Q: The target is a DNA-binding protein from Clostridium: MSKSTIVYKTREVAEMTKKPVATITNEIRKGNIKATKVGKEYLIPQIELYRFLGIETTPQDMDRELYIKDLENKIRVYEFKIKSLKNAIESVENVLRY

The starting antibody Fv is: VH: EVQLVESGGGLVQPGGSLRLSCAASEISLRYAFMRWVRQAPGKGLEWVSDILSPRYKYYADSVKGRFSISRDNSKNTMYLQMSDLRAEDTAVYYCARRSSSGGTFPFVWGQGTTVTVSS VL: DIQMTQSPASLSASVGDRVTISCQASQDIDDYLNWYQHKPGRAPKLLIFDADNLHTGVPSRFSGSGSGTHFTLTISSLQPEDIATYYCLQYYDSPITFGGGTKVEIK

The predicted pose of the binder on its target:
């Protein structure tokens, strides 16, 4: 799974959370929301925003859950293939009458 | 390929209820910022509701107290429970998801489901 | 709420024509403006985000410009598949609001 950092501008966070821009800016200045200033804009990583909002997740948990789900699907496919191969081997053994 | 598919629309009498569904294929709705937007006949598009998480749900003033947004991550499906429906709620309802790379605006949209509230 | 006014409400043009659609905001929205294409029975489709950025996979005949209160969408050479209704959206402030739409038809 390819991983990329999602960032938000302050106004985007304000719109998403239905709060004034000044509220978001003040939380950044207080250090409650960690952000990087680029020119006149603050860029807020999704992980820092979700941490501030108390949303239970991290980028690792999100990526890990998707990765686990992908691995589980692969395991199911391999189990089916192994069962099919075992049946084919059994058929060949019966023909050979060993 | 990636699609959002709304369902659950129909004809309902004033005061009735409907539950709209928004199911996703090939994208995860887990932790996603999701929106409902509607379009009344002959009218423009209007924001209805947002969900970021179970604790962060938002509603337009016109639907507050009547509509409830939710998400079931195990089914990769978002819901809009509509109650006390009125003639002005007649619309095509779209669900939308933000981009995975940035921005909060509607990015991936469904085809819509039609709700008709006959007086 | 920020009101978005689109003009014209409808237009007809010939294949190959240059088409321009306007959107005005009731207050300064910087560049927080998107353009969407909507065909009946289909999902709305993002064309332009943040006033002038062409979304991936959108034909280069589409372009956007403007900032503040006045924005335009331009189709440099109208094609038959461009028959649709076009909407602007502001996401500068909550609630997000759309323009009334511009229906584009071929003569």
């Amino acid at each position: 799974m390819s991983k990329s950092t999602i960032v938000y501008k302050t106004r985007e966070v304000a719109e998403m959370t239905k709060k004034p821009v000044a509220t978001i800016t003040n939380e950044i200045r207080k250090g409650n929301i960690k952000a990087t200033k680029v020119g006149k804009e603050y860029l807020i990583p999704q992980i820092e925003l979700y941490r501030f909002l108390g949303i239970e997740t991290t980028p690792q948990d999100m990526d890990r859950e998707l990765y686990i789900k992908d691995l589980e699907n692969k395991i199911r496919v391999y189990e089916f293939k192994i069962k099919s191969l075992k049946n084919a081997i059994e058929s060949v053994e019966n023909v050979l009458r060993y | 390929e990636v699609q959002l598919v709304e369902s659950g629309g129909g004809l309902v009498q004033p005061g009735g209820s409907l539950r709209l569904s928004c199911a996703a294929s090939e994208i995860s709705l887990r932790y996603a910022f999701m929106r409902w937007v509607r379009q009344a006949p002959g009218k423009g598009l209007e924001w209805v509701s947002d969900i970021l998480s179970p604790r962060y749900k938002y509603y337009a003033d016109s639907v507050k107290g009547r509509f409830s947004i939710s998400r079931d991550n195990s089914k990769n499906t978002m819901y809009l429970q509509m109650s006390d429906l009125r003639a002005e709620d007649t619309a095509v309802y779209y669900c939308a998801r933000r981009s995975s790379s940035g921005g909060t605006f509607p990015f991936v949209w469904g085809q819509g489901t039609t709700v008709t509230v006959s007086s | 709420d920020i009101q978005m006014t689109q003009s014209p409400a409808s237009l007809s043009a010939s294949v190959g024509d240059r088409v321009t659609i306007s959107c005005q905001a009731s207050q300064d929205i910087d560049d927080y403006l998107n353009w969407y294409q909507h065909k009946p029975g289909r999902a709305p489709k993002l064309l332009i985000f943040d006033a002038d950025n062409l979304h991936t996979g959108v034909p280069s005949r589409f372009s956007g410009s403007g900032s503040g209160t006045h924005f335009t969408l331009t189709i440099s050479s109208l094609q038959p598949e461009d028959i649709a209704t076009y909407y602007c959206l502001q996401y500068y402030d909550s609630p997000i609001t759309f323009g009334g739409g511009t229906k584009v038809e071929i003569k």

A: All structures and binding effects here are computed by a prediction model, not measured in a laboratory.

Q: Take H: and L: as the antibody's heavy and light chains, each numbered sequentially, and unprefixed residues as the target's. What does threonine in place of H:Ser53 do?

A: It is predicted to diminish binding. The serine, in CDR-H2, rests against Ile55, and with threonine the model cannot place the antibody reliably. The extra methyl may crowd a tight spot. The starting design remains the template, the best so far, on which each round builds.

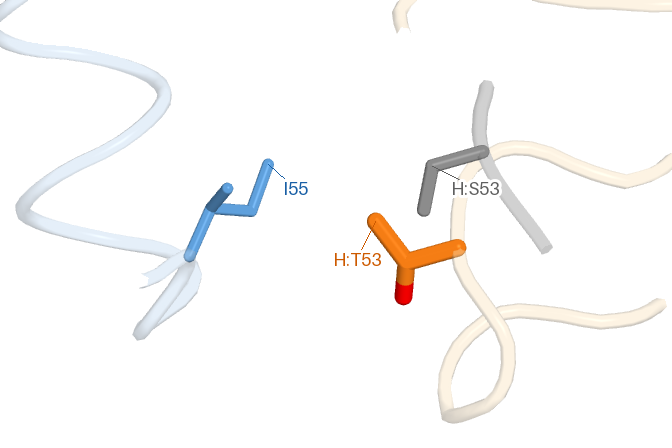
Threonine in place of H:Ser53 beside Ile55, with the old side chain gray, the new one orange and target residues blue. Throughout, dashed lines are the polar contacts of just the one model drawn; the text counts only contacts that most of the models share.

Q: What about phenylalanine in place of H:Tyr31, glycine in place of H:Tyr56, asparagine in place of H:Thr104 and lysine in place of L:Asp50?

A: This variant badly underperforms in silico, and its pose is uncertain. In the template, H:Tyr31 lies against Tyr50, Thr57 and Met62, H:Tyr56 covers Leu53 and Ile55, and H:Thr104 hydrogen-bonds to Glu15. L:Asp50 only grazes Lys9. With all three heavy-chain loops altered, no single swap can be blamed.

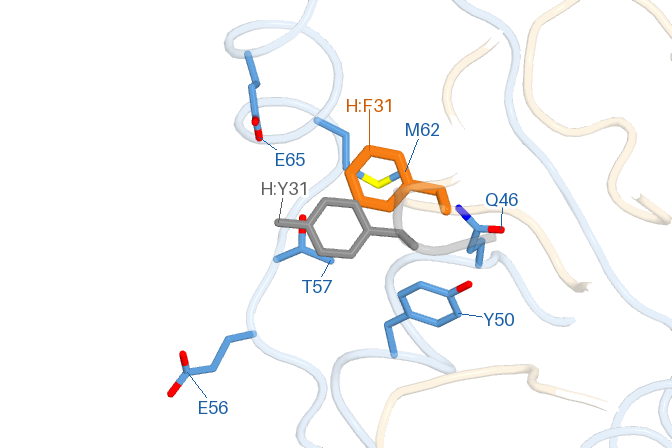
Phenylalanine in place of H:Tyr31, overlaid on the template's pose near Tyr50, Thr57 and Met62.

Q: And phenylalanine in place of H:Tyr31 with tyrosine in place of H:Asp50?

A: Binding is far less likely, by the model, which finds no convincing arrangement. H:Asp50 forms a salt bridge with Lys18 that a bulky, neutral tyrosine cannot keep. That is a plausible cost, though the hydroxyl lost at H:31 may also matter.

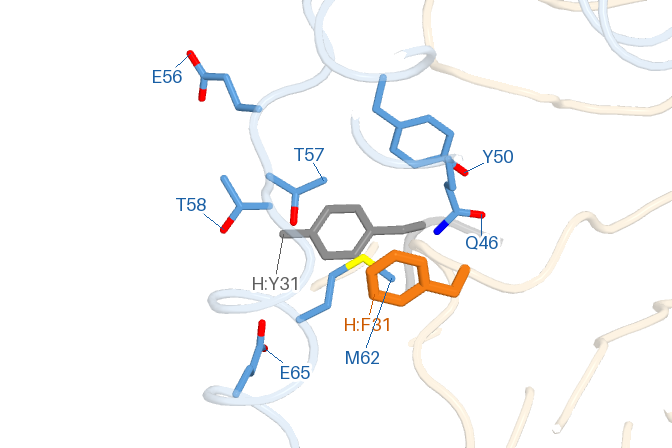
Phenylalanine in place of H:Tyr31, set on the template's pose among Gln46, Tyr50 and Thr57.

Q: Suppose we put arginine in place of H:Tyr31 and aspartate in place of L:Tyr92?

A: The pair underperforms in silico, with no dependable pose. L:Tyr92, in CDR-L3, leans on Arg11 and hydrogen-bonds to it. Aspartate might seem a natural partner for that arginine, but both swaps trade a broad packing surface for a charge, which may suit these sites poorly.

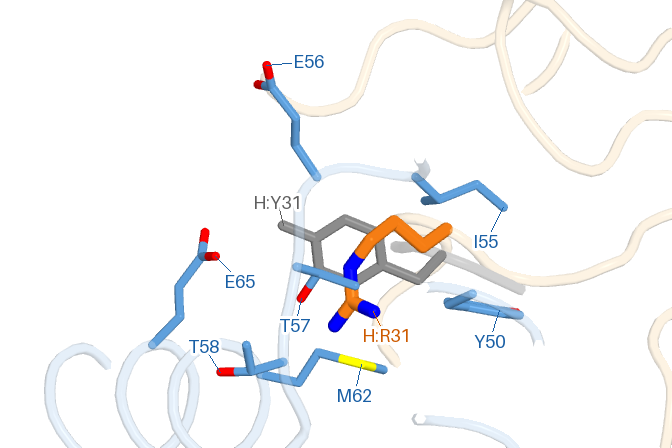
Arginine in place of H:Tyr31, overlaid on the template's pose near Tyr50, Met62 and Glu65.

Q: How does serine in place of H:Thr104 fare?

A: It is predicted to boost binding, and becomes part of the template. The threonine, in CDR-H3, packs against Tyr8, Glu12 and Met16 and hydrogen-bonds to Glu15. Serine keeps the packing on Glu12 and Met16 and makes a backbone hydrogen bond to Glu12 instead. Elsewhere, H:Arg30 gains a salt bridge with Asp61, and H:Tyr31 shifts from Met62 to Asp61. Shedding a methyl probably lets the loop settle better against the helix.

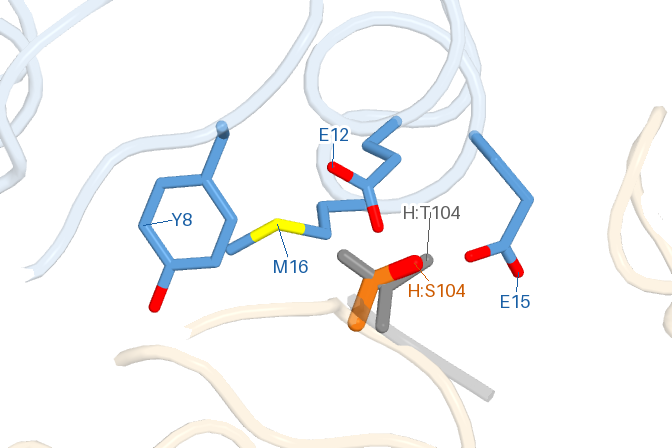
Serine in place of H:Thr104, with Tyr8, Glu12, Glu15 and Met16.

Q: What follows from arginine in place of H:Phe33, serine in place of H:Gly102, proline in place of H:Gly103 and leucine in place of H:Ser104?

A: These are predicted to diminish binding sharply, and the model loses track of the pose. H:Phe33 gives Met16 a nonpolar partner, a role arginine fills poorly. The glycines only skim the target, but replacing them could stiffen the loop that carries H:104.

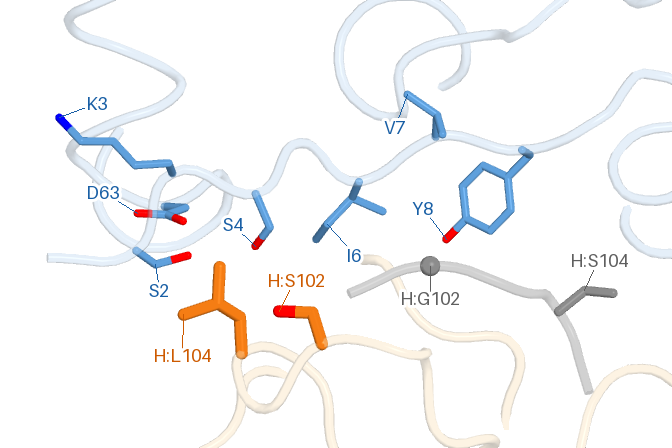
Leucine in place of H:Ser104 and serine in place of H:Gly102, on the template's pose near Ile6, Val7 and Tyr8.

Q: Consider phenylalanine in place of H:Tyr58 and serine in place of H:Arg98.

A: Together they outperform the template in silico, and both are kept. Phenylalanine still packs on Thr17 and Lys18 but gives up a hydrogen bond to the Thr17 backbone. Serine drops the arginine's bonds to Tyr8 and Gln46, and just brushes Tyr8. Lost bonds do not explain a gain, though these may not have repaid the cost of pulling polar groups out of water.

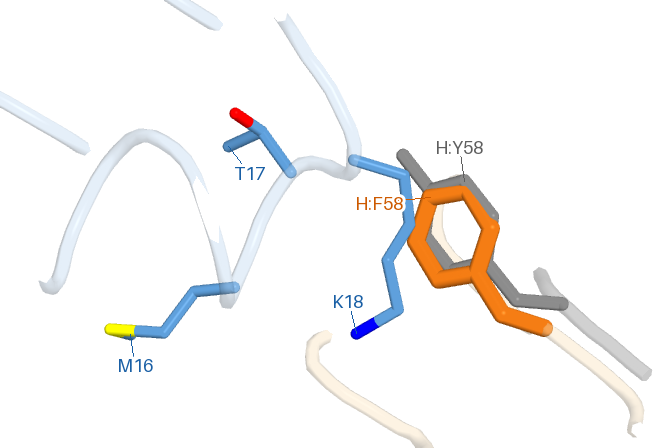
Phenylalanine in place of H:Tyr58, beside Met16, Thr17 and Lys18.

Q: What of methionine in place of H:Tyr31 and phenylalanine in place of H:Arg35?

A: The model makes this design much less likely to bind and offers no trustworthy pose. H:Arg35 forms a salt bridge with Glu15, complementing the one between H:Asp50 and Lys18. Phenylalanine would leave Glu15 without that partner, while methionine cannot reproduce the tyrosine's hydrogen bonds to Asp61 and the Thr58 backbone.

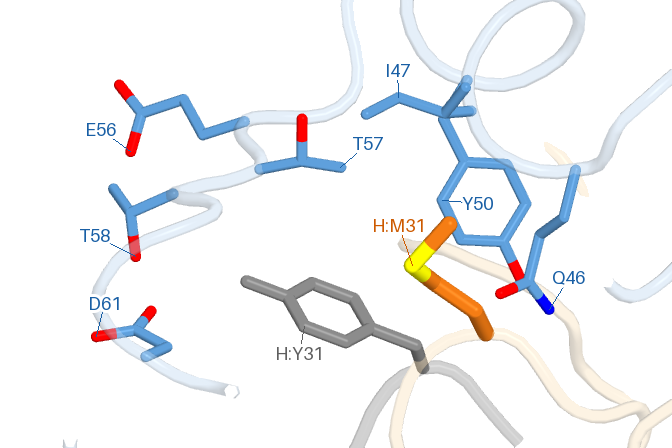
Methionine in place of H:Tyr31, overlaid on the template's pose near Tyr50, Thr58 and Asp61.

Q: And asparagine in place of H:Tyr56, alone?

A: Predicted binding is essentially unchanged, so the template stays. The tyrosine packs on Leu53 and Ile55 and hydrogen-bonds to the Leu53 backbone, whereas asparagine hardly reaches either. H:Tyr31 also loses its bond to Asp61. Evidently the ring at H:56 contributes less than its contacts suggest.

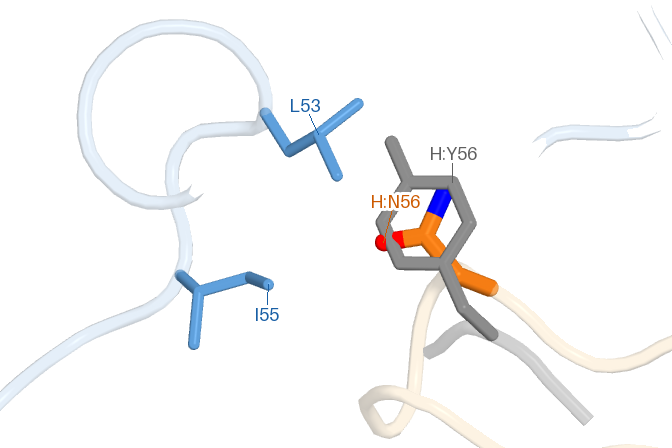
Asparagine in place of H:Tyr56, next to Leu53 and Ile55.

Q: What happens with tyrosine in place of H:Phe58 and arginine in place of H:Phe105?

A: In silico, the pair underperforms by a wide margin. Tyrosine restores the bond to the Thr17 backbone. Arginine forms a salt bridge with Glu12, which the phenylalanine scarcely meets, but it also comes close to Lys9, and L:Ser94 loses touch with Lys18. Repulsion from Lys9, or loss of a ring supporting CDR-H3, may outweigh the new bonds.

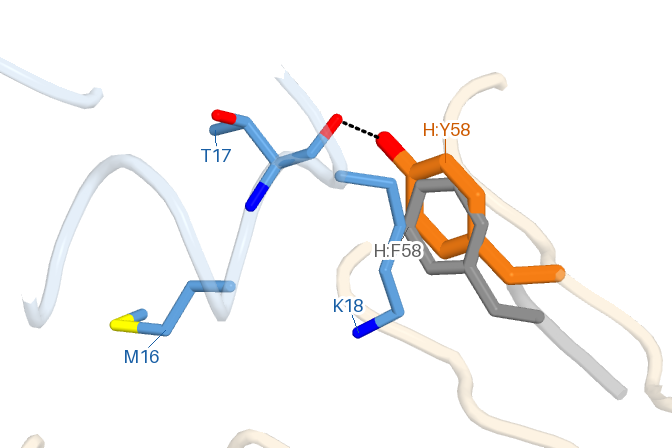
Tyrosine in place of H:Phe58, with Met16, Thr17 and Lys18.

Q: Now take tyrosine in place of H:Phe58, glutamine in place of H:Ser99, tyrosine in place of H:Ser100 and lysine in place of L:Tyr92.

A: A steep drop in binding is predicted, and the pose is unresolved. Both serines sit at the fringe of Ile6, where larger side chains may not fit. Lysine would also put a positive charge where the tyrosine meets Arg11. The individual effects cannot be separated.

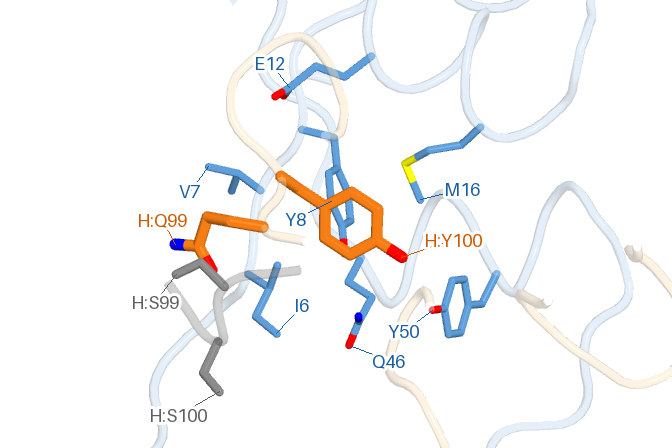
Tyrosine in place of H:Ser100 and glutamine in place of H:Ser99, on the template's pose near Ile6, Val7 and Tyr8.

Q: How about alanine in place of H:Tyr56, histidine in place of H:Gly102, leucine in place of H:Gly103 and leucine in place of H:Ser104?

A: This design is far less likely to bind, by the model, and has no settled placement. Since H:56 tolerates losing its ring to asparagine, suspicion falls more on CDR-H3, where three small residues facing the stretch from Ile6 to Met16 all become bulky.

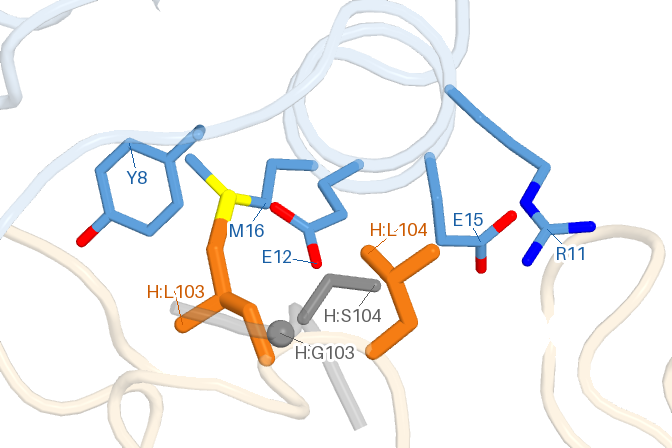
Leucines in place of H:Ser104 and H:Gly103, near Tyr8, Glu12 and Met16.

Q: And phenylalanine in place of H:Tyr56, arginine in place of H:Ser98, glutamate in place of H:Ser100 and leucine in place of H:Ser104?

A: The set heavily underperforms in silico. Leucine keeps the backbone bond to Glu12 but packs on Lys9 instead of Glu12 and Met16. Phenylalanine retains only packing on Leu53, arginine returns to Tyr8, and glutamate grazes Lys3. H:Phe105 gains contact with Glu12, but the light chain loses contacts with Lys9, Arg11 and Glu12, suggesting that the altered loop displaces it.

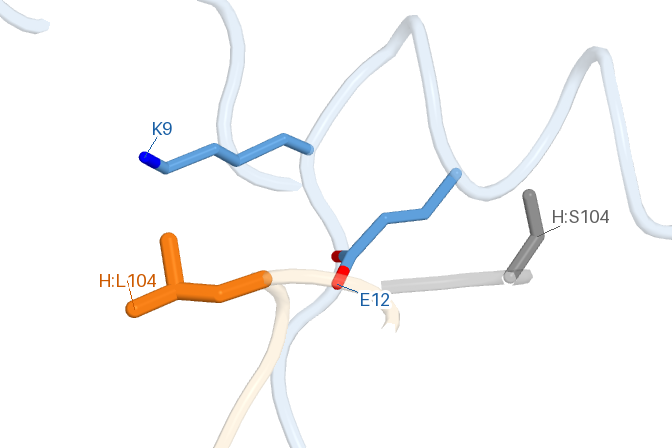
Leucine in place of H:Ser104 beside Lys9 and Glu12, with the template overlaid on the variant's pose.

Q: What comes of isoleucine in place of H:Tyr31, glycine in place of H:Ser53, leucine in place of H:Phe107 and valine in place of L:Tyr92?

A: The combination is predicted to boost binding, and all four enter the template. Isoleucine keeps the backbone bond to Tyr50 and packs on Tyr50, Thr57 and Asp61, without the tyrosine's side-chain bonds. Valine gives up hydrogen bonds to Arg11 but packs on both Arg11 and Glu12. Leucine faintly touches Glu72.

Glycine largely lets go of Ile55, yet nearby H:Leu52 gains packing on Leu53, while H:Arg55 and H:Arg30 bond to the backbones of Leu53 and Glu56. Smaller side chains may allow a closer fit, although the credit belongs to the group.

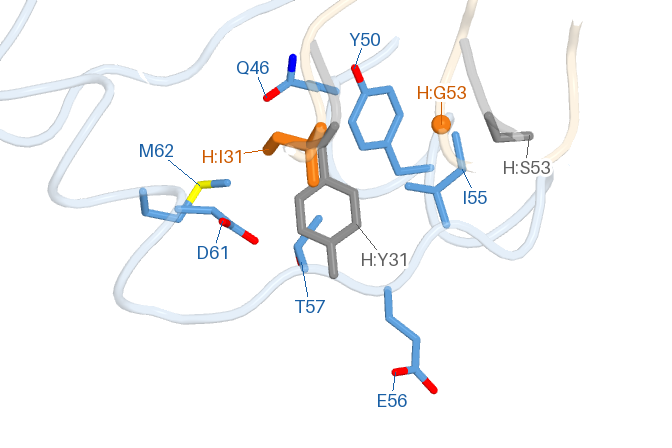
Isoleucine in place of H:Tyr31 and glycine in place of H:Ser53, near Tyr50, Ile55, Thr57 and Asp61, with the previous template overlaid on the new pose.

Q: What about methionine in place of H:Asp50 and phenylalanine in place of H:Leu52?

A: Binding becomes much less likely, by the model, and no clear pose emerges. Methionine cannot form the salt bridge with Lys18. H:Leu52 nestles among Met16, Tyr50, Leu53 and Ile55, a nonpolar patch that may be too snug for a ring.

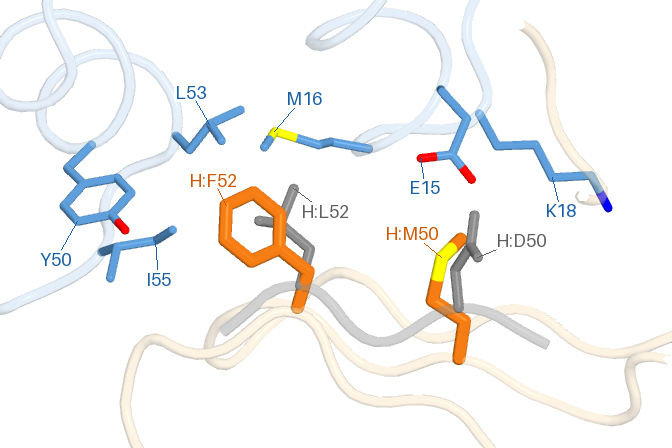
Phenylalanine in place of H:Leu52 and methionine in place of H:Asp50, with Met16, Lys18, Tyr50 and Ile55.

Q: Suppose we use phenylalanine in place of H:Ile31, proline in place of H:Ala32, glycine in place of H:Ser104 and isoleucine in place of L:Ser94?

A: They are predicted to diminish binding greatly, leaving the pose in doubt. In this template, H:Ser104 hydrogen-bonds to Glu12 and L:Ser94 to Glu15, and both hydroxyls disappear. Proline could also distort CDR-H1 right beside its backbone bond to Tyr50.

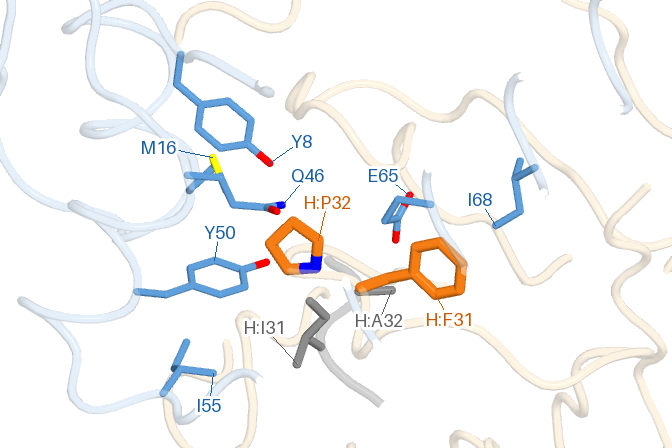
Phenylalanine in place of H:Ile31 and proline in place of H:Ala32, on the template's pose near Gln46, Tyr50 and Ile55.

Q: And lysine in place of H:Arg30, valine in place of H:Ile31, alanine in place of H:Leu107 and leucine in place of L:Ile29?

A: The variant underperforms in silico. Lysine keeps the salt bridge with Asp61 but not the bond to the Glu56 backbone, and valine no longer reaches Thr57. The other two lose only faint contacts. Elsewhere, L:Asp30 parts from Arg11 and nears the like-charged Glu41, while H:Ser104 and L:Val92 each lose a contact with Glu12. A new salt bridge from L:Asp50 to Lys9 apparently fails to compensate.

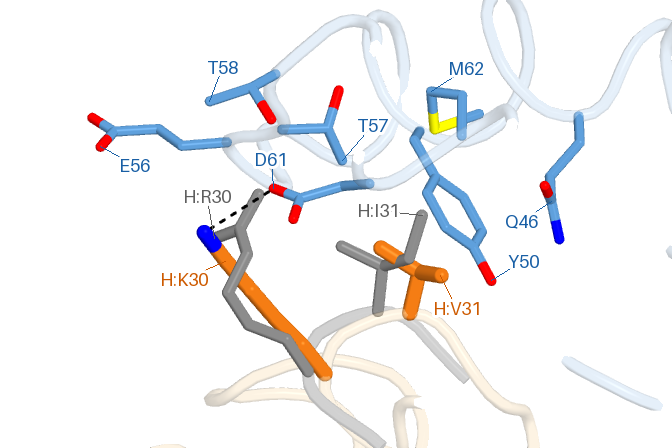
Valine in place of H:Ile31 and lysine in place of H:Arg30, with Tyr50, Glu56, Thr57 and Asp61.

Q: How do aspartate in place of H:Ser28, glutamine in place of H:Asp50, asparagine in place of H:Leu52 and valine in place of L:Ile96 fare?

A: They fall far below the template in silico, with no reliable pose. Aspartate could in principle pair with Arg64, which H:Ser28 touches. However, glutamine removes the charge facing Lys18, asparagine brings a polar group into the nonpolar patch, and valine shortens a side chain that packs on Glu15.

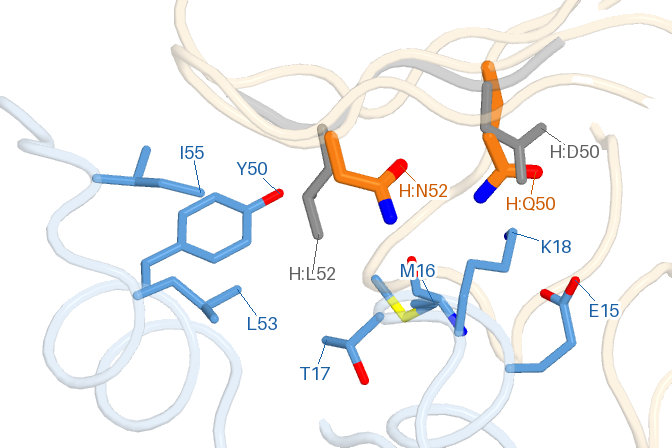
Asparagine in place of H:Leu52 and glutamine in place of H:Asp50, on the template's pose near Met16, Lys18, Leu53 and Ile55.

Q: Which design is best overall?

A: It is the current template, which differs from the start in carrying H:Ile31, H:Gly53, H:Phe58, H:Ser98, H:Ser104, H:Leu107 and L:Val92. It far outperforms the start in silico, though its modelled interface is only moderately confident.

Its sequence is: VH: EVQLVESGGGLVQPGGSLRLSCAASEISLRIAFMRWVRQAPGKGLEWVSDILGPRYKFYADSVKGRFSISRDNSKNTMYLQMSDLRAEDTAVYYCARSSSSGGSFPLVWGQGTTVTVSS VL: DIQMTQSPASLSASVGDRVTISCQASQDIDDYLNWYQHKPGRAPKLLIFDADNLHTGVPSRFSGSGSGTHFTLTISSLQPEDIATYYCLQYVDSPITFGGGTKVEIK

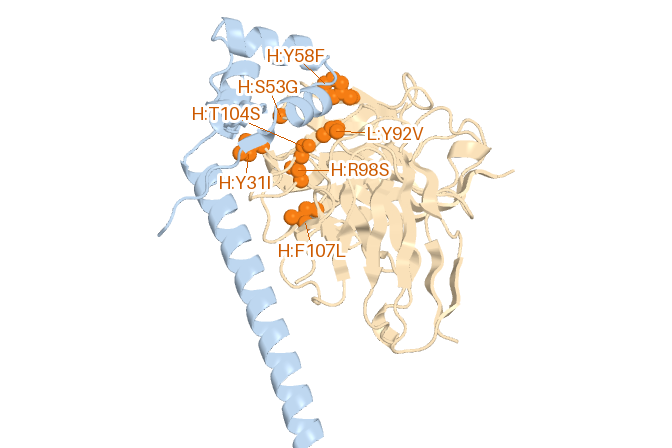
The whole final complex, with the target pale blue, the antibody pale orange and side chains that differ from the start as orange spheres.

Q: What does this target want from a binder?

A: The predictions favor matched charges: H:Arg35 for Glu15, H:Asp50 for Lys18, H:Arg30 for Asp61, H:Arg97 for Glu65 and L:Asp30 for Arg11. They favor nonpolar packing from H:Phe33 and H:Leu52 around Met16, H:Ile31 against Tyr50 and Thr57, H:Phe58 on Thr17 and Lys18, and L:Val92 along Arg11 and Glu12. The best-isolated preferences are for small residues: serine over threonine at H:104, facing Glu12, and at H:53, beside Ile55. H:56 is more forgiving.

Judging mostly from combined swaps, they argue against bulk at H:102 to H:104, removing the charge at H:35 or H:50, replacing H:Leu52, and adding charge at H:31, H:105 or L:92. A close fit appears to matter more here than extra hydrogen bonds.